User: A methionine on a helix, with greasy and acidic residues nearby, marks the site on this target, a nucleotide-binding UspA family universal stress protein from Flavobacteriaceae.

The target sequence is: MPKHILLPTDFSDNALSAAIYTLKLYKEEQCTFHFLHSSKLHTSSMSSMSNKLARVLAEKARKELDELKAKVERDYANEKHTFEVILSTNDLHSLIEVVVEKENIDLIVIGTKGETKAKEILFGSNTVNIIKQVKNCPILVIPNKYDFVKPEQIAFPTDFNRIYGDELLPLKQLADLNSSKIRIVHINNEDDISESQKQNLALLEMSLEHYDYGFNWMPNYDRKAKAIQDFIEDFKINILVMVNYKHSFIENIIKEPIITNISFHPTVPFLVIPQN

The starting minibinder is: DEEDEEFIEEAEEILEEFVKANAKELKKGASSKEEARKAYKKFKKLYEEAARALIKLLKKTKDEETRDRLFKILKKLHKLMKKIRKEFKEKIN

Predicted structure:
């Protein structure tokens, strides 16, 4: 059965770069790619001028979507890939939720670094809102202008406080694409984990038994974002994977970016898995 | 404590069904390497389903003693699947 991948776009070079990365990542997989655009017009007026502006913007968006589809069909032709377009006047978040359910979307892929640098974390406001609100689909965030590199190494940070079940499926599927090594990363010494955490670690090992995986223990919990970024560089990580659960590292970063004053901007694609 | 014992009974039933399925396939036998591969693929899928179900029970469990018992049942399932995998490798080599 083909995978269904949702590619929200604002027609920026960043959005195109994220789409191209995804086409290359799934080169050997049968996929349907859904380019999605929200042309919602924010106006407080119901005047005929507002209606005319809305029609003009929708017409332009339709044309740009058709051109994007034609471009990828021409430049990235693949017998395993089919392309669809979705245009709506609904707001982006609501549109994504509806489409994920209706089209049985397996993955959402979005670009980063279209945001204002003075007011934003690594992720733009749309990206943060999608991560906060979409709970039924994994989200892959692609760095600005990231050239495709075959993902040989995947980092999976965990505190071992949770039992992982079906949440690991997106990680496993990602590793299957290129027979990637999974690097399990824990901030703290191995000797400092509880008996409950040891059981959860054993469960993780059982689940990853058929995968190439290893453990990396990192000190310095108070600087978790920096430690993760250093790990990515030192171990040449190609993709970062985290599960977004209540009170997790990623939830704290997304919900309260100003409070933490933490500069978290991964230089590699970042897969955010919703909690089951 | 009645809820906790229900979780244990369900977990033991999951393990028992896996053991029964394995015993049934052993009685049928495999006359070729292709039949052995098909049987192993079936058990791999059955193992994945059983392990998923046991993990869901572990996630529901709040009592530490019950969690330890469920964890032991899952380890038994895992150990049995490793034994099946080893036997399969011997048949195709």

How do the two meet?

Expert: The binder's second and third helices lie against target Met206 and its surroundings. Residues numbered above 160 are the target's, and the rest are the 93-residue binder's. All structures are computer models, and their effects on binding are calculated rather than measured.

User: The first trial is N22S+K59M. Asn22 has no lasting target contact, while Lys59 rests on Ile163 and pairs with Glu167. What happens?

Expert: The pair is computed to be favorable and becomes the running best. Met59 lies against Ile163 and Gly165, a loop that may suit an uncharged side chain. Contacts also shift elsewhere, with binder Tyr47 now reaching Met206 and His210, so the gain may not be local.

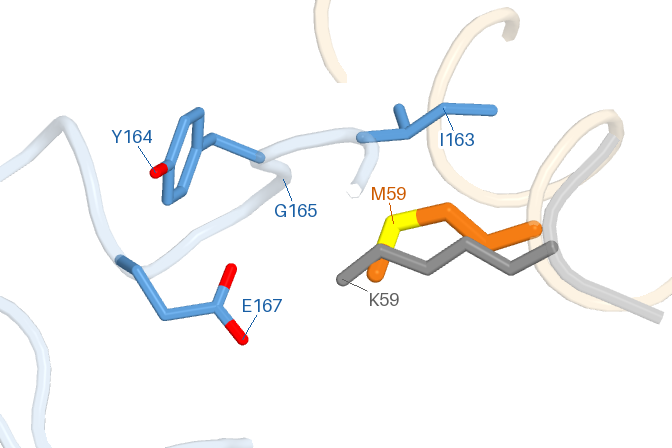
K59M beside target Ile163, Gly165 and Glu167, with the old side chain gray, the new one orange and target residues blue. Here and below, any dashes link polar atoms that lie close in one sampled model; the text counts only contacts that most of the models share.

User: What about R52E+K75E? Arg52 forms a salt bridge with Asp166 and touches Leu169; Lys75 grazes Met206.

Expert: This is expected to reduce affinity sharply. Glu75 still grazes Met206, but Glu52 puts a negative charge beside Asp166, so repulsion is the likely cause.

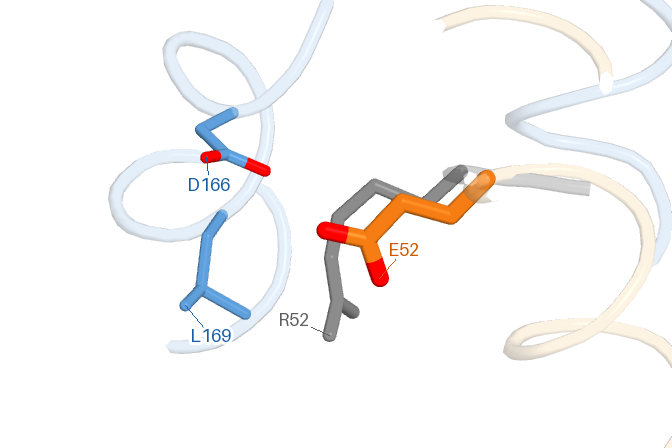
R52E with target Asp166 and Leu169.

User: And Y47L+L58H? Tyr47 hydrogen-bonds to the Met206 backbone and leans on Glu209 and His210; Leu58 meets Leu203.

Expert: It is computed to be highly unfavorable. The variant has no reliable modelled placement, so its contacts are unknown. Losing the tyrosine's hydroxyl or placing a polar ring against Leu203 could each matter.

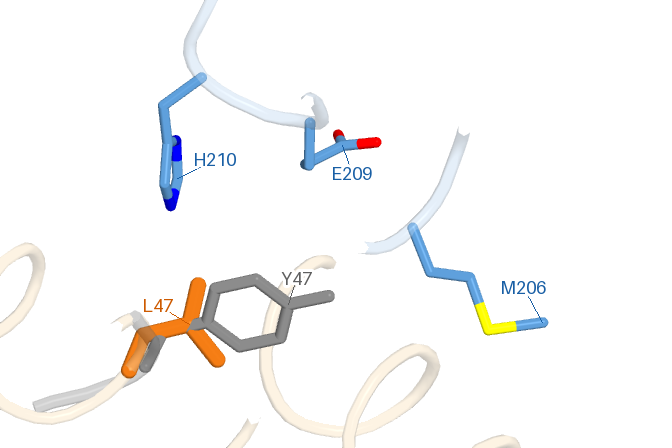
Y47L laid onto the earlier design's pose, with target Met206, Glu209 and His210.

User: In A23K+K56R, Ala23 makes no regular target contact, and Lys56 touches Asp166 and pairs with its charge. How does that fare?

Expert: It is expected to enhance affinity, and both substitutions carry forward. Lys23 stays off the target, while Arg56 keeps the salt bridge. Arginine's broad charged group may hold the carboxylate better, though the pair leaves that unproven.

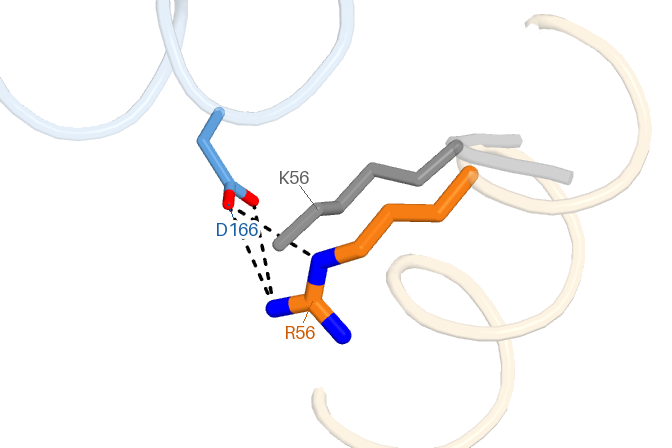
K56R with target Asp166.

User: What does R52Y+D68Y do? Arg52 engages Asp166 and Leu169, and Asp68 only brushes Gln199.

Expert: The change is computed to be strongly unfavorable. Tyr52 rests on Gly165, Tyr68 finds no stable partner, and Arg56 also loses its bridge to Asp166. The bulky ring may disrupt the fit around that aspartate.

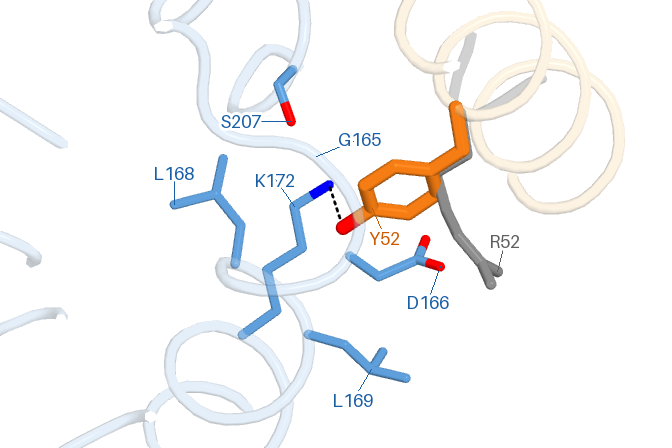
R52Y with target Gly165, Asp166, Leu169 and Lys172.

User: Take L58V+R67D, where Leu58 sits against Leu203 and Arg67 skims Ile163.

Expert: Affinity is expected to fall steeply. Val58 leaves Leu203 and scarcely reaches Ile163, and Asp67 has no consistent contact. Valine is probably too short for this hydrophobic patch, and it also suits a helix less well.

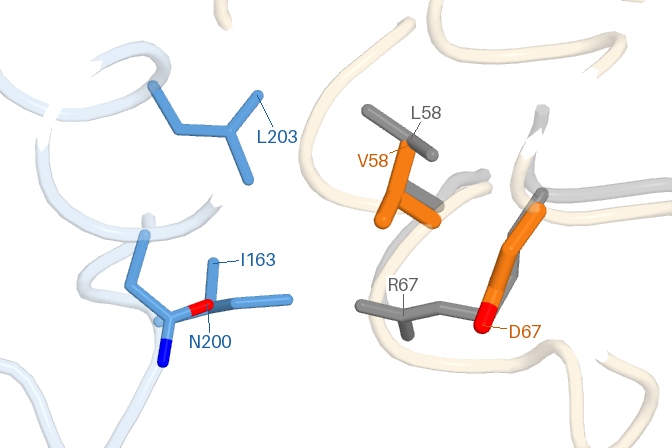
L58V+R67D with target Ile163, Asn200 and Leu203.

User: R52K+R56V replaces both arginines that bridge to Asp166, one of which also touches Leu169. What follows?

Expert: This is expected to reduce affinity greatly. Lys52 keeps a bridge but loses Leu169, and Val56 drops out of the interface. A single lysine apparently cannot cover for both losses.

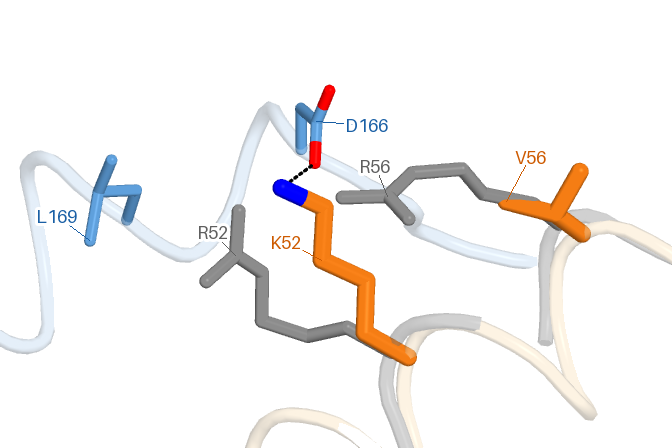
R52K+R56V with target Asp166 and Leu169.

User: How about K75E+R85K? Lys75 now lies on Met206, and Arg85 pairs with Glu209.

Expert: The pair is computed to be about neutral, so the running best stays. Both contacts survive. Since Glu75 is tolerated here, R52E looks like the main problem in the earlier pairing.

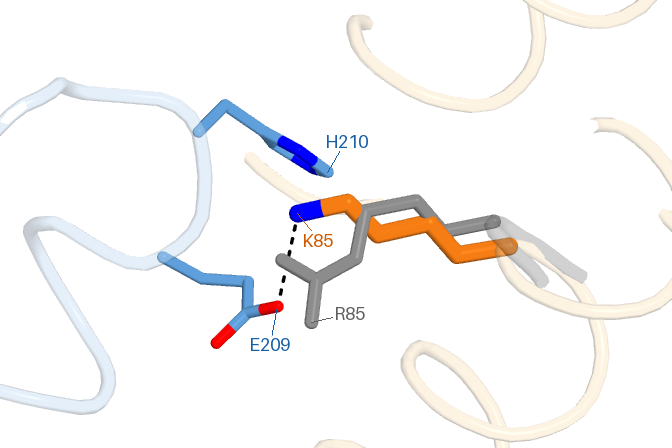
R85K with target Glu209 and His210.

User: With M81F+R85Q, the outgoing Met81 touches His210, and Arg85 has its bridge to Glu209. What is predicted?

Expert: Affinity is expected to change little, and neither substitution is kept. Gln85 hardly reaches Glu209, but Phe81 covers Glu209 and His210, and binder Lys82 picks up a bridge to Glu209. Gains and losses may cancel.

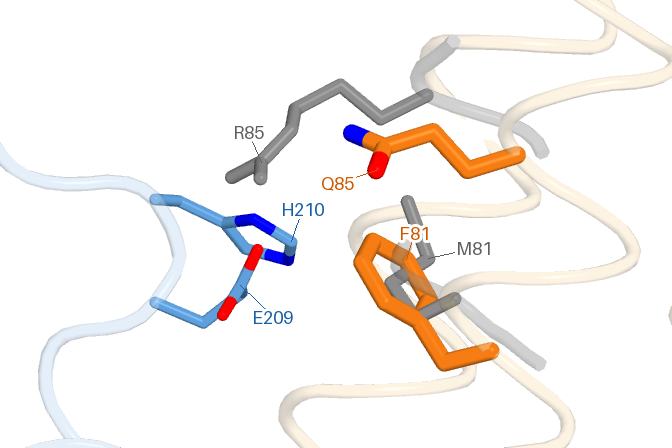
M81F+R85Q with target Glu209 and His210.

User: And R67F+K76R? Arg67 just brushes Ile163, and Lys76 has no persistent target contact.

Expert: This is computed to make little difference and is left behind. Phe67 settles on Ile163, but Leu58 loses Leu203, perhaps trading one hydrophobic contact for another. Arg76 stays off the target.

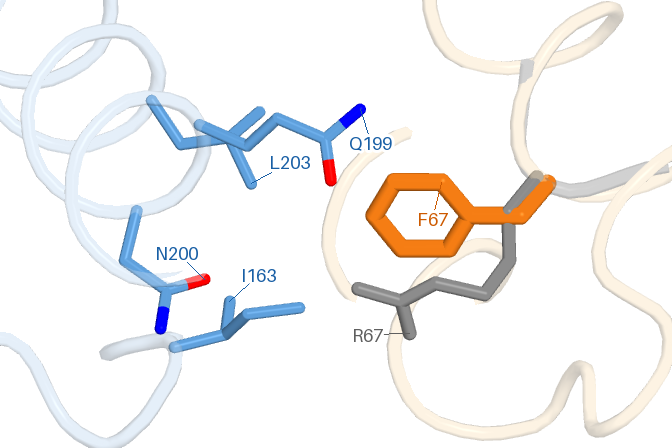
R67F with target Ile163, Gln199, Asn200 and Leu203.

User: What of Y47W+M81T? Tyr47 bonds to the Met206 backbone and touches Glu209 and His210, and Met81 meets His210.

Expert: Together they are computed to be very unfavorable. Trp47 contacts Ser207, Glu209 and His210 but lacks the backbone hydrogen bond, and the short Thr81 only skims Glu209 and His210. New contacts elsewhere apparently fail to make up for this.

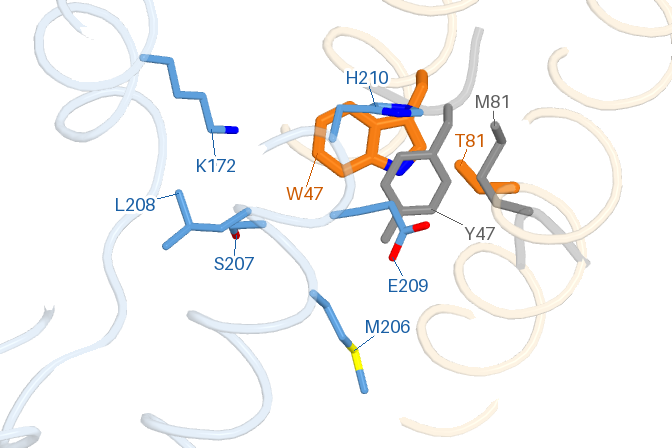
Y47W+M81T with target Met206, Ser207, Glu209 and His210.

User: Consider R52L+K82R. Arg52 pairs with Asp166 and touches Leu169, while Lys82 only grazes Glu209.

Expert: This is expected to enhance affinity and becomes the running best. Leu52 nestles against Gly165, Asp166 and Leu169, and Arg82 bridges to Glu209. Position 52 evidently can do without a charge, perhaps because leucine fits compactly while Arg56 still pairs with Asp166. Either substitution could supply the gain.

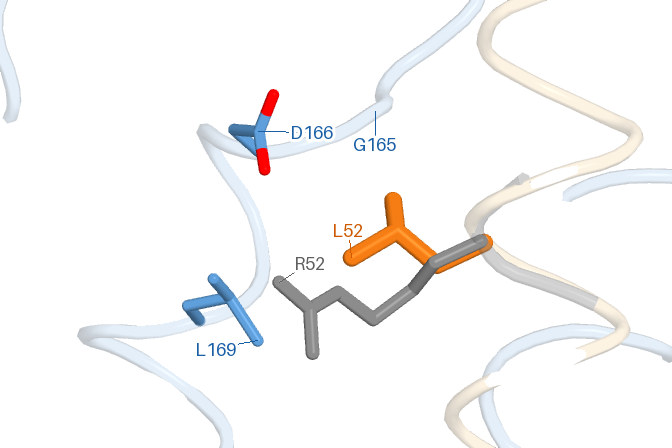
R52L with target Gly165, Asp166 and Leu169.

User: What happens with Y47K+H78F? Tyr47 hydrogen-bonds to the Met206 backbone, and His78 touches Met206 and hydrogen-bonds to Glu209.

Expert: A large drop in affinity is expected. The model cannot place this variant with confidence. Phenylalanine cannot donate the histidine's hydrogen bond and lysine lacks the tyrosine's ring, but the contacts cannot say which matters.

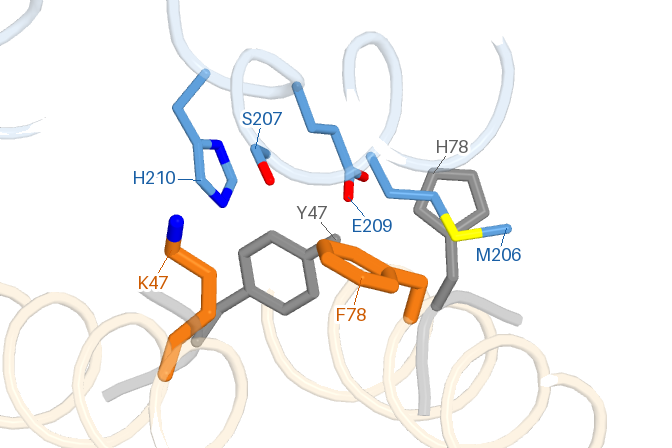
Y47K+H78F with target Met206, Ser207, Glu209 and His210.

User: Y47F+K75L removes the hydroxyl that bonds to the Met206 backbone and replaces a lysine that now barely reaches Met206. How does it compare?

Expert: It is computed to be unfavorable. Phe47 keeps the ring contacts with Glu209 and His210, and Leu75 rests on Met206. The missing hydrogen bond is a plausible cause, though binder Phe71 and Leu74 each lose a hydrophobic contact too.

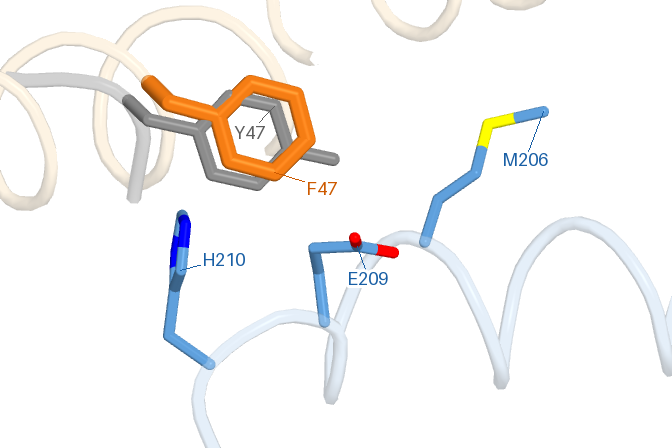
Y47F with target Met206, Glu209 and His210.

User: And K75R+R82W? Lys75 brushes Met206, and Arg82 bridges to Glu209.

Expert: These are expected to reduce affinity substantially. Arg75 lies on Met206, and Trp82 touches and hydrogen-bonds to Glu209, but that neutral bond is probably a poor substitute for a charge pair. Leu74 also loses Leu203.

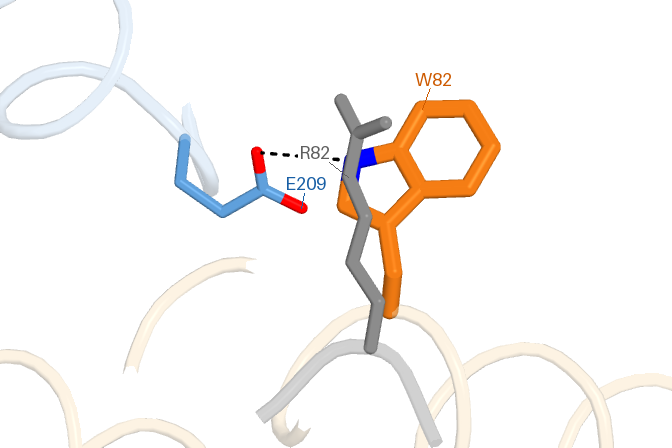
R82W with target Glu209.

User: What about Y47M+M81H? Both original residues touch Glu209 and His210, and Tyr47 also bonds to the Met206 backbone.

Expert: The result is computed to be strongly unfavorable. His81 hydrogen-bonds to Glu209 and His210, but Met47 retains only His210. Binder Glu48 also loses its bridge to Lys172, and Arg85 its bond to His210. The new bonds seemingly cannot offset these losses.

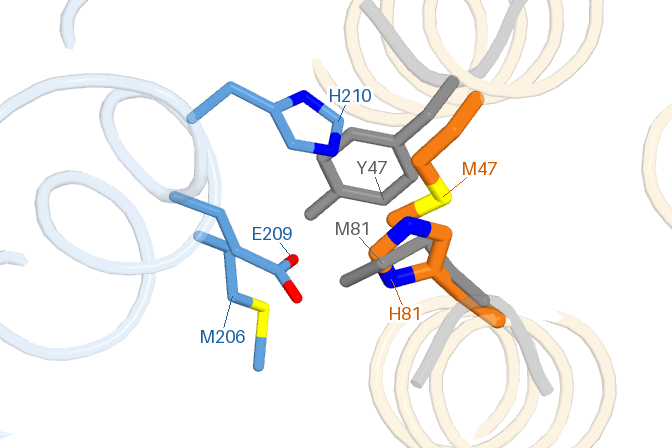
Y47M+M81H with target Met206, Glu209 and His210.

User: Which design is best overall?

Expert: The one carrying N22S+A23K+R52L+K56R+K59M+K82R. It has a confidently modelled interface and is expected to bind much more strongly than the start.

Its sequence is: DEEDEEFIEEAEEILEEFVKASKKELKKGASSKEEARKAYKKFKKLYEEAALALIRLLMKTKDEETRDRLFKILKKLHKLMRKIRKEFKEKIN

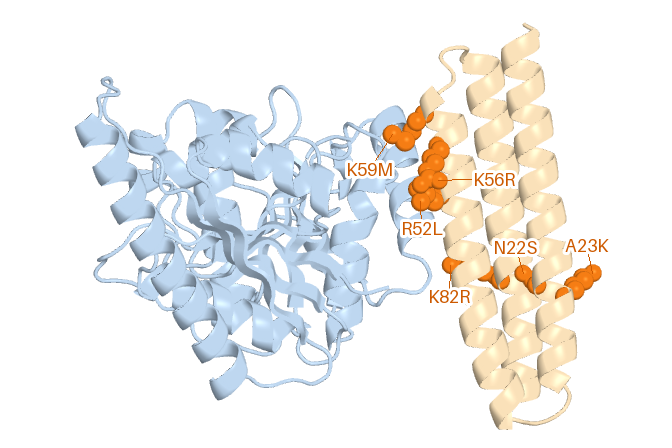
The final complex, with the target pale blue, the binder pale orange and side chains that differ from the start as orange spheres.

User: What does this target want from a binder?

Expert: Substitutions came in pairs, so single positions are judged by inference. The predictions favor tyrosine at binder position 47, with its ring against Glu209 and His210 and its hydroxyl on the Met206 backbone. Every variant replacing it fares worse.

They also favor hydrophobic cover: Leu58, Phe71 and Leu74 over Leu203 and Met206, Met59 on Ile163, Leu52 by Leu169, and a sizeable nonpolar residue at 81 beside His210. Around these, Arg56 pairs with Asp166, Glu48 with Lys172, and Arg82 and Arg85 with Glu209, which also accepts a hydrogen bond from His78. Positions 67, 75, 76 and 85 tolerate some change.

The predictions argue against an acid or a bulky ring at 52, a short or polar residue at 58, and giving up the positive charge at 56 or 82.